Biochemist: The target is a nucleotidyltransferase domain-containing protein from Azospirillaceae.

Its sequence is: MLRPMDARIRPILDELKAGLVELYGDRLDRVILYGSQARGDARPDSDIDVLVVLRGAFDRAAEQRQLARLAVPIELRDRVIISPVLRTVDEIDQHHPFYRNVLRDGMRL

The starting minibinder is: EDKTYSVKIIVKDGNKITMYPVKDPDKDVKFKAEKDADVKVDGDNLTIDGITLKDSSGDPVIPDILKDKNGNSAYVFFATIKDSDLKKLGIKIQ

Predicted complex (target, then binder):
């Protein structure tokens, strides 16, 4: 099993995390990298899958656009795809297979 | 049945499209397209190669305009697209 994350994406993740902290502040509960990048079996063109968990209610369409304002410039510069899932703390259902797997196997950023 | 997909579409230089699904925990859909296309915004309607796209509510798609470090603009759209329209655009689902 490959242990280290691809060194190429670490700066991307650092920039994304810093931007999310600036954008959301105390509303940001956690950011979890998951999928092939977190497992260490990513190919060079694999997506960067992240779960972004916020506190409190939000307008998902509006926040999706705001997150794209942060992510798309990175995607264009580094020729990567960042695929975020944006949820509130209350929407995280530990019995749902997706959330269970992400919370168990993902890498908190 | 004509499935629909929620997609993010990035348009660079007016005609260079990157399109891929918005990740959804309840749907496991995978595709990626990078191609040149005829992109038009006519009032509130986004048209790509003659196909008019709508958001998930059936409303016109409103672009977000982003600038890179060099001041070049890219447009970002969140839309739904039918499986039949993906085929017309030559986009294959993986």
């Amino acid at each position: 099993m490959l242990r280290p994350m691809d060194a190429r994406i670490r700066p991307i993740l650092d920039e994304l995390k810093a931007g999310l902290v600036e954008l959301y502040g105390d509303r940001l509960d956690r950011v979890i990298l998951y999928g092939s990048q977190a497992r260490g079996d990513a190919r060079p063109d694999s997506d960067i899958d992240v779960l972004v968990v916020l506190r409190g209610a939000f307008d998902r369409a509006a926040e999706q656009r705001q997150l794209a304002r942060l992510a798309v410039p990175i995607e264009l510069r580094d020729r990567v795809i960042i695929s975020p899932v944006l949820r509130t703390v209350d929407e995280i259902d530990q019995h749902h297979p997706f959330y269970r797997n992400v919370l168990r196997d993902g890498m908190r950023l | 049945e004509d499935k629909t997909y929620s997609v993010k579409i990035i348009v660079k230089d007016g005609n260079k499209i990157t399109m891929y699904p918005v990740k959804d925990p309840d749907k496991d859909v995978k595709f990626k397209a990078e191609k040149d296309a005829d992109v038009k915004v006519d009032g509130d309607n986004l048209t790509i190669d003659g196909i008019t796209l709508k958001d998930s509510s059936g409303d016109p798609v409103i672009p977000d305009i982003l600038k890179d470090k060099n001041g070049n603009s890219a447009y970002v759209f969140f839309a739904t697209i039918k499986d039949s329209d993906l085929k017309k655009l030559g986009i294959k689902i993986q």

Structural biologist: Every structure and outcome here comes from computational prediction of the binding interface, not from measurement.

Biochemist: With the starting binder as the baseline, what does D24Y+L66Y do?

Structural biologist: It is computed to be strongly unfavorable. In the baseline's loops, D24 grazes target R87, and L66 rests against target R69 and V72. The mutant has no reliably predicted binding position, so neither tyrosine can be singled out as the cause.

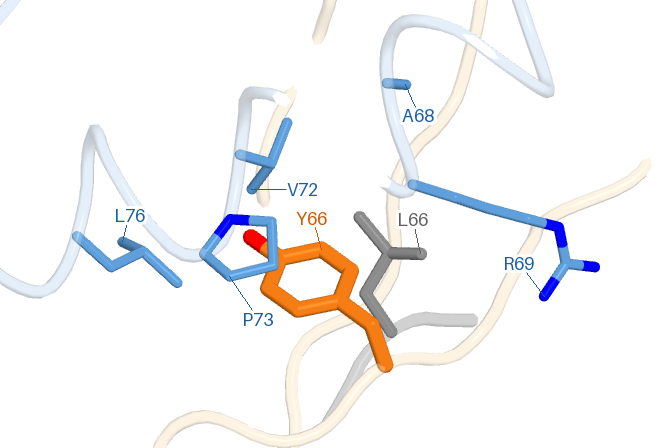
Binder L66Y, with the old side chain gray, the new one orange, and target A68, R69, V72, P73 and L76 blue. Only one of the repeated predictions is pictured each time, with dashes for its possible hydrogen bonds; a bond that most other predictions lack is treated as absent in the text.

Biochemist: What about K12I+L66F?

Structural biologist: The pair is computed to be neutral, so the baseline stays. On binder strand 1, isoleucine only brushes target L76, where lysine made fuller contact. Phenylalanine keeps target V72 and trades R69 for P73, while binder I62 gains a backbone hydrogen bond to target R65. Gains and losses may cancel.

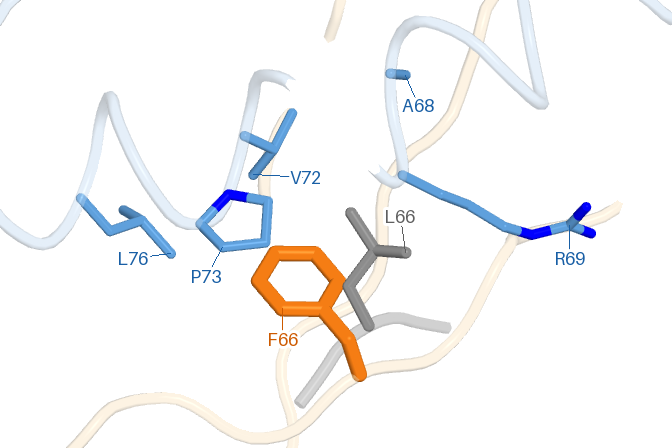
Binder L66F with target A68, R69, V72, P73 and L76.

Biochemist: How does D59K+I65N fare?

Structural biologist: This mutant is computed to be favorable and becomes the baseline. Neither loop position had a steady contact; now K59 just reaches target R65, and N65 still has none. Nearby, binder S57 settles against target R65, and binder V61 against R65 and R69. Binder P25 loses target Y99, and binder L66 loses R69 and V72. The benefit may come from a rearranged loop, though neither mutation is isolated.

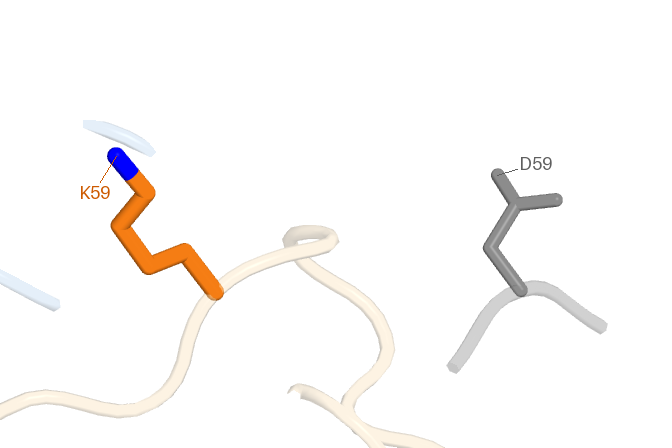
Binder D59K, with the old binder overlaid on the new pose.

Biochemist: What happens with D26S+V76L?

Structural biologist: That is computed to be unfavorable and is dropped. Serine loses the hydrogen bond from binder loop residue D26 to target H96. On strand 7, leucine adds target A68 to valine's contact with V72. Binder D64 and L66 gain contacts, but S57 and V61 lose their new packing. Either the missing hydrogen bond or the disturbed loop could be responsible.

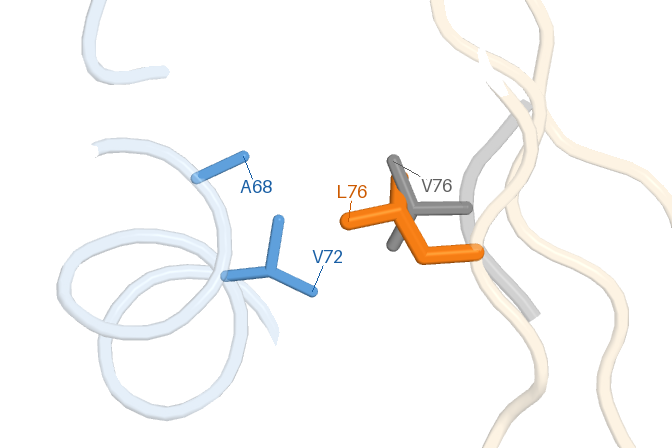
Binder V76L with target A68 and V72.

Biochemist: And P63V alone?

Structural biologist: It is computed to make little difference and isn't kept. Valine meets target P73 as the loop's proline did, suggesting that either small nonpolar side chain serves, although binder S57 loses its packing against target R65.

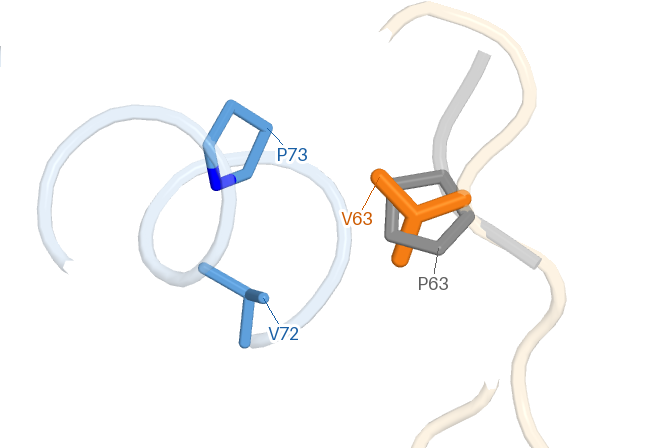
Binder P63V with target V72 and P73.

Biochemist: What does K12D+I62Y give?

Structural biologist: An unfavorable computed result, so the baseline holds. Aspartate, short and charged, loses lysine's contact with the nonpolar target L76. In the loop, I62's backbone hydrogen bond to target R69 gives way to a glancing tyrosine contact with R65. Binder V61 and P63 also lose their packing, which new contacts from binder L66 and D68 apparently don't offset.

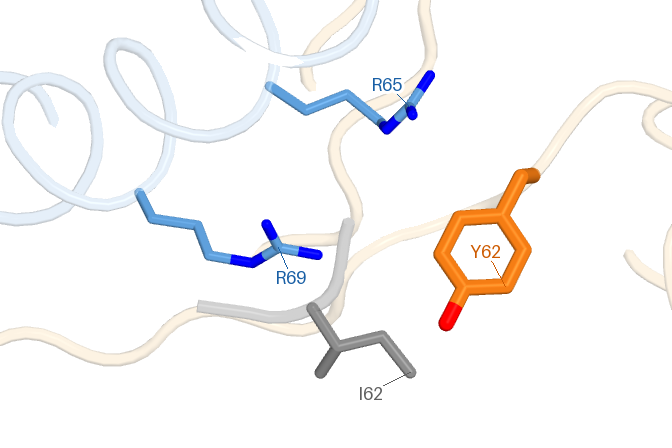
Binder I62Y with target R65 and R69, the old binder overlaid on the new pose.

Biochemist: How about K12S+S56D?

Structural biologist: Together they are computed to be favorable, and both enter the baseline. Serine at 12 keeps contact with target L76. Loop position 56, previously without a steady partner, now skims target R65, where a negative charge plausibly suits the arginine. Binder K32 gains a hydrogen bond to the backbone of target D45, and binder F78 gains contact with R65. The credit can't be divided between the mutations.

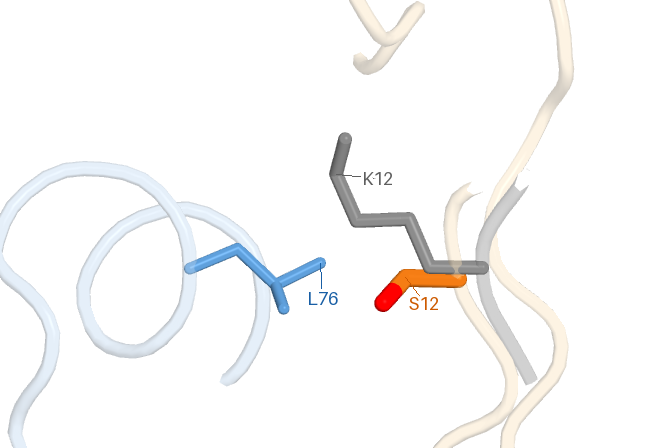
Binder K12S with target L76.

Biochemist: What does P63V do on this baseline?

Structural biologist: Again it is computed to be neutral, and proline stays. Both side chains lie against target V72 and P73. Binder D64 loses its salt bridge to target R69 at no evident net cost.

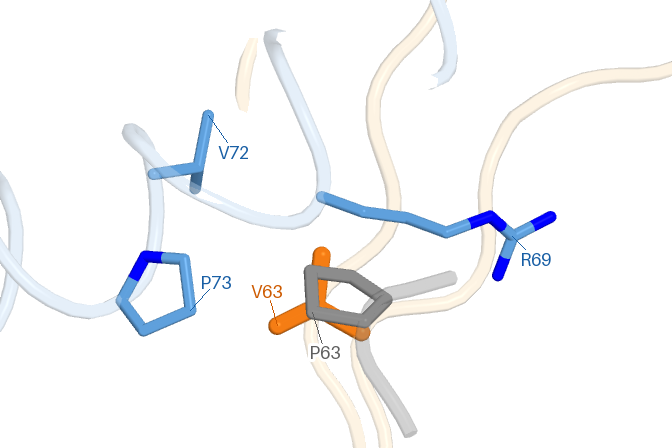
Binder P63V with target R69, V72 and P73.

Biochemist: And S57A+F78L?

Structural biologist: This pair is computed to be very unfavorable and is discarded. Alanine has no hydroxyl, and S57's hydrogen bond and packing with target R65 disappear. On strand 7, F78 spanned target Q64, R65 and A68, whereas the smaller leucine reaches only R65. Binder D55 also loses a salt bridge to that arginine, and binder V61 slips off it. Both mutations plausibly loosen the fit around this helix.

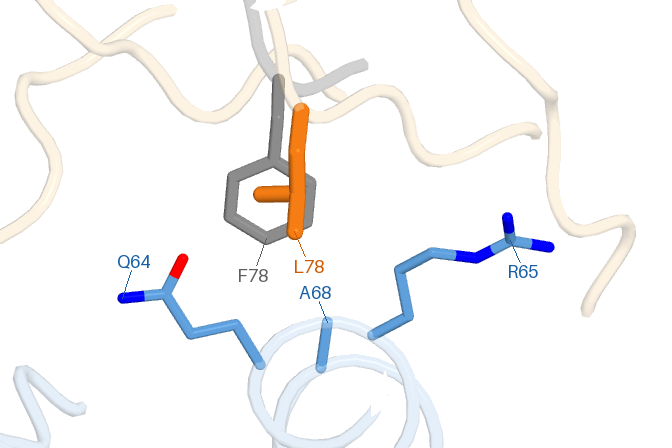
Binder F78L with target Q64, R65 and A68.

Biochemist: What comes of D56M+K59E?

Structural biologist: It is computed to be strongly unfavorable, leaving the baseline unchanged. Methionine loses aspartate's light touch on target R65, while position 59 goes from grazing that arginine to a backbone hydrogen bond with it. Binder K32 loses its bond to target D45, and binder S57 its packing against R65. These modest changes don't readily explain so large a penalty.

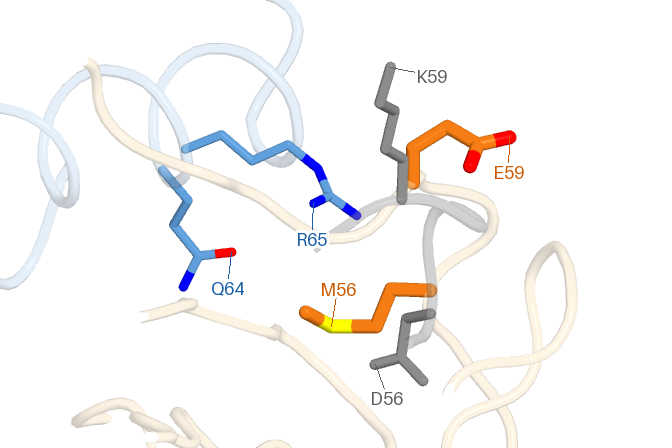
Binder D56M+K59E with target Q64 and R65.

Biochemist: What about S12K+Y20F?

Structural biologist: The computed effect is highly unfavorable, and neither is kept. Lysine touches target L76 as serine did. On strand 2, phenylalanine retains tyrosine's contact with target I81 but lacks the hydroxyl, losing the hydrogen bond to target E75. The binder shifts: its L66 and D68 gain contacts, while its I10 leaves target V72 and L76. That hydrogen bond may help position the strands.

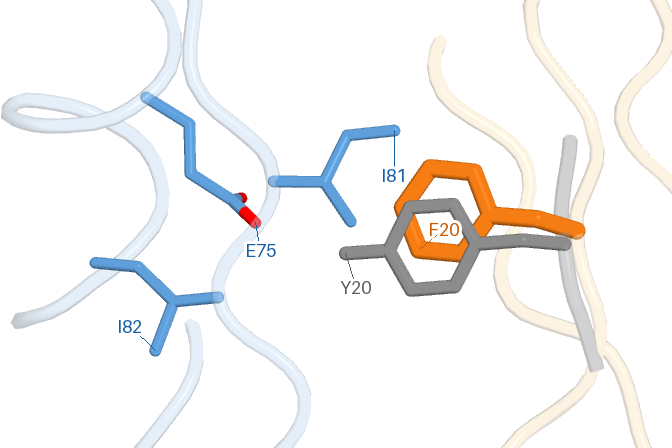
Binder Y20F with target E75, I81 and I82.

Biochemist: How does N65R in the binder's loop turn out?

Structural biologist: It is computed to be unfavorable, so asparagine remains. Neither side chain contacts the target steadily. Binder L66 gains target R69 and V72, but binder D55 and S57 let go of target R65. The effect looks indirect; added positive charge near the target's arginines may displace the loop.

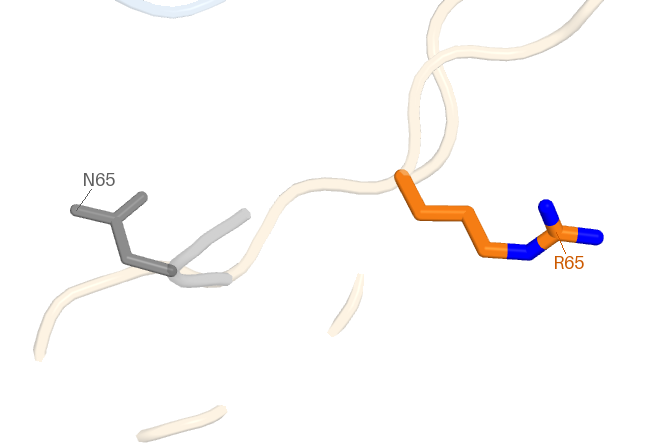
Binder N65R, with the old binder overlaid on the new pose.

Biochemist: What does I10F do?

Structural biologist: This single mutation is computed to be strongly unfavorable and is set aside. On strand 1, phenylalanine keeps isoleucine's contacts with target V72 and L76 and adds E75. However, binder K32, S57 and V61 lose contacts, and binder K69 comes near the like-charged target R79. The ring may be too bulky to let the rest of the binder seat well.

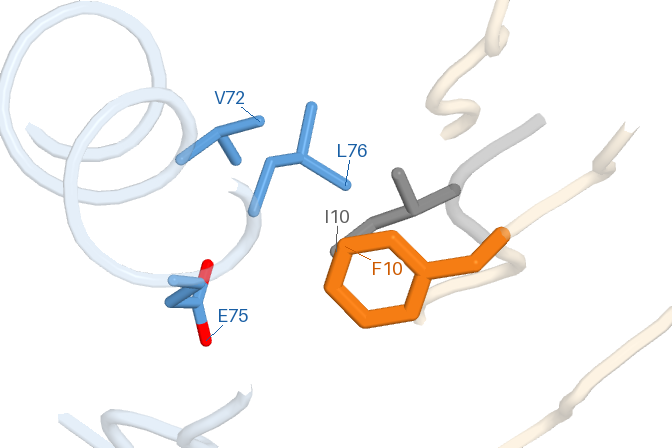
Binder I10F with target V72, E75 and L76.

Biochemist: And L66W?

Structural biologist: It is computed to be favorable and joins the baseline. Leucine here touched only target P73, while tryptophan covers both P73 and L76. Binder N65 also meets P73, though binder D64 loses its salt bridge to target R69. The broad ring probably suits this nonpolar patch. The earlier phenylalanine didn't reach L76, but both it and tyrosine came with other mutations on a different baseline.

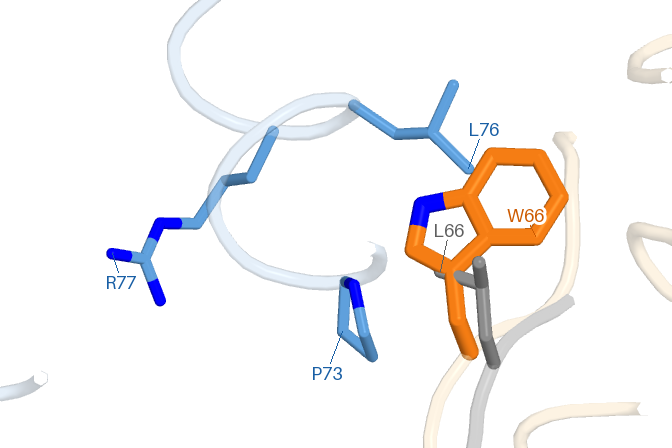
Binder L66W with target P73, L76 and R77.

Biochemist: What happens with Y20F+P63A?

Structural biologist: That mutant is computed to be very unfavorable and isn't carried forward. Position 20 again keeps target I81 and loses the hydrogen bond to E75, while alanine keeps target V72 but loses P73. Binder D64 regains its salt bridge, yet binder D55, S57 and F78 lose contacts with target R65. Both mutants containing Y20F fare badly, which implicates the hydroxyl without isolating it.

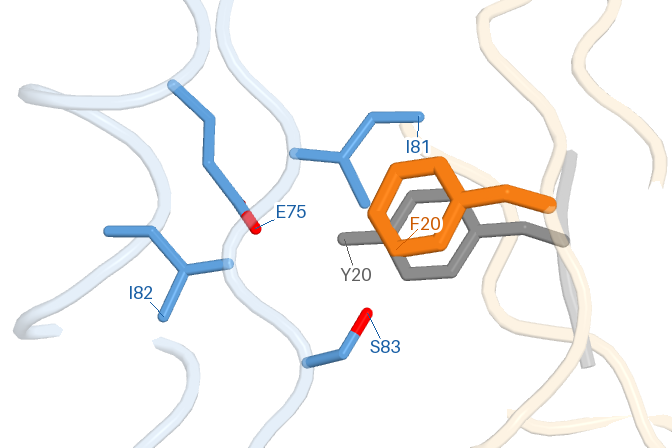
Binder Y20F with target E75, I81, I82 and S83.

Biochemist: How about S57T?

Structural biologist: The computed outcome is essentially unchanged, so serine stays. Threonine still lies against target R65 and adds A61, but loses serine's hydrogen bond. Binder S12, D55 and F78 lose contacts, and binder K59 approaches the like-charged R65. The extra packing may compensate, though the contacts don't fully explain the tie.

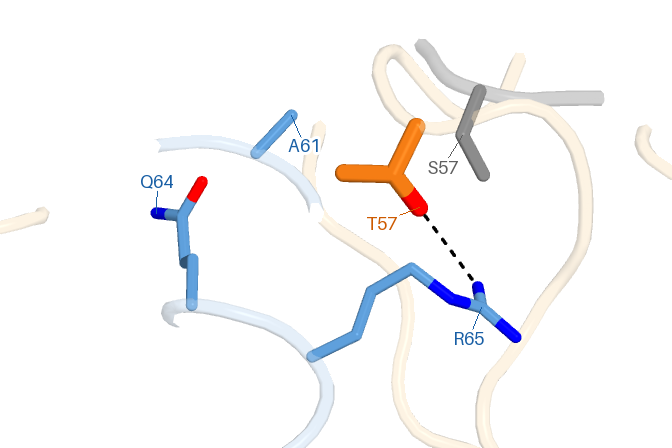
Binder S57T with target A61, Q64 and R65.

Biochemist: Which design is best overall?

Structural biologist: The one carrying K12S+S56D+D59K+I65N+L66W. It is computed to be far more favorable than the start, with a confidently predicted interface.

Its sequence is: EDKTYSVKIIVSDGNKITMYPVKDPDKDVKFKAEKDADVKVDGDNLTIDGITLKDDSGKPVIPDNWKDKNGNSAYVFFATIKDSDLKKLGIKIQ

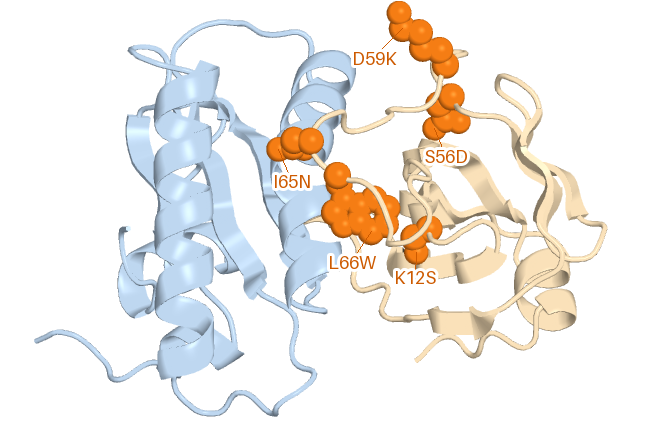
The final complex, with the target pale blue, the binder pale orange, and side chains that differ from the start as orange spheres.

Biochemist: So what does this target want from a binder?

Structural biologist: The predictions favor well-fitted nonpolar cover for the helical patch at target V72, P73 and L76. The binder supplies isoleucine at 10, proline or valine at 63, tryptophan at 66 and valine at 76, with serine sufficient at 12. Further along the helix, they favor binder F78's ring across target Q64, R65 and A68, and a loop that surrounds R65 with acidic D55, a small hydroxyl-bearing residue at 57 and nonpolar V61.

The favored design also keeps its polar anchors: binder K8 and Y20 with target E75, binder K23 with target D49, binder D26 with target H96, and binder K32 with the backbone of target D45. Binder P25 lies against target V85, R87 and F98. Of these, only Y20 and D26 are varied, and never alone.

The predictions argue against a bulky ring at binder position 10 or arginine at binder position 65. Less certainly, because the mutations come in pairs, they disfavor aspartate at 12, removing the hydroxyl at 20 or 57, and shrinking F78. They favor judging each mutation across the whole interface, since an added local contact can come with losses elsewhere.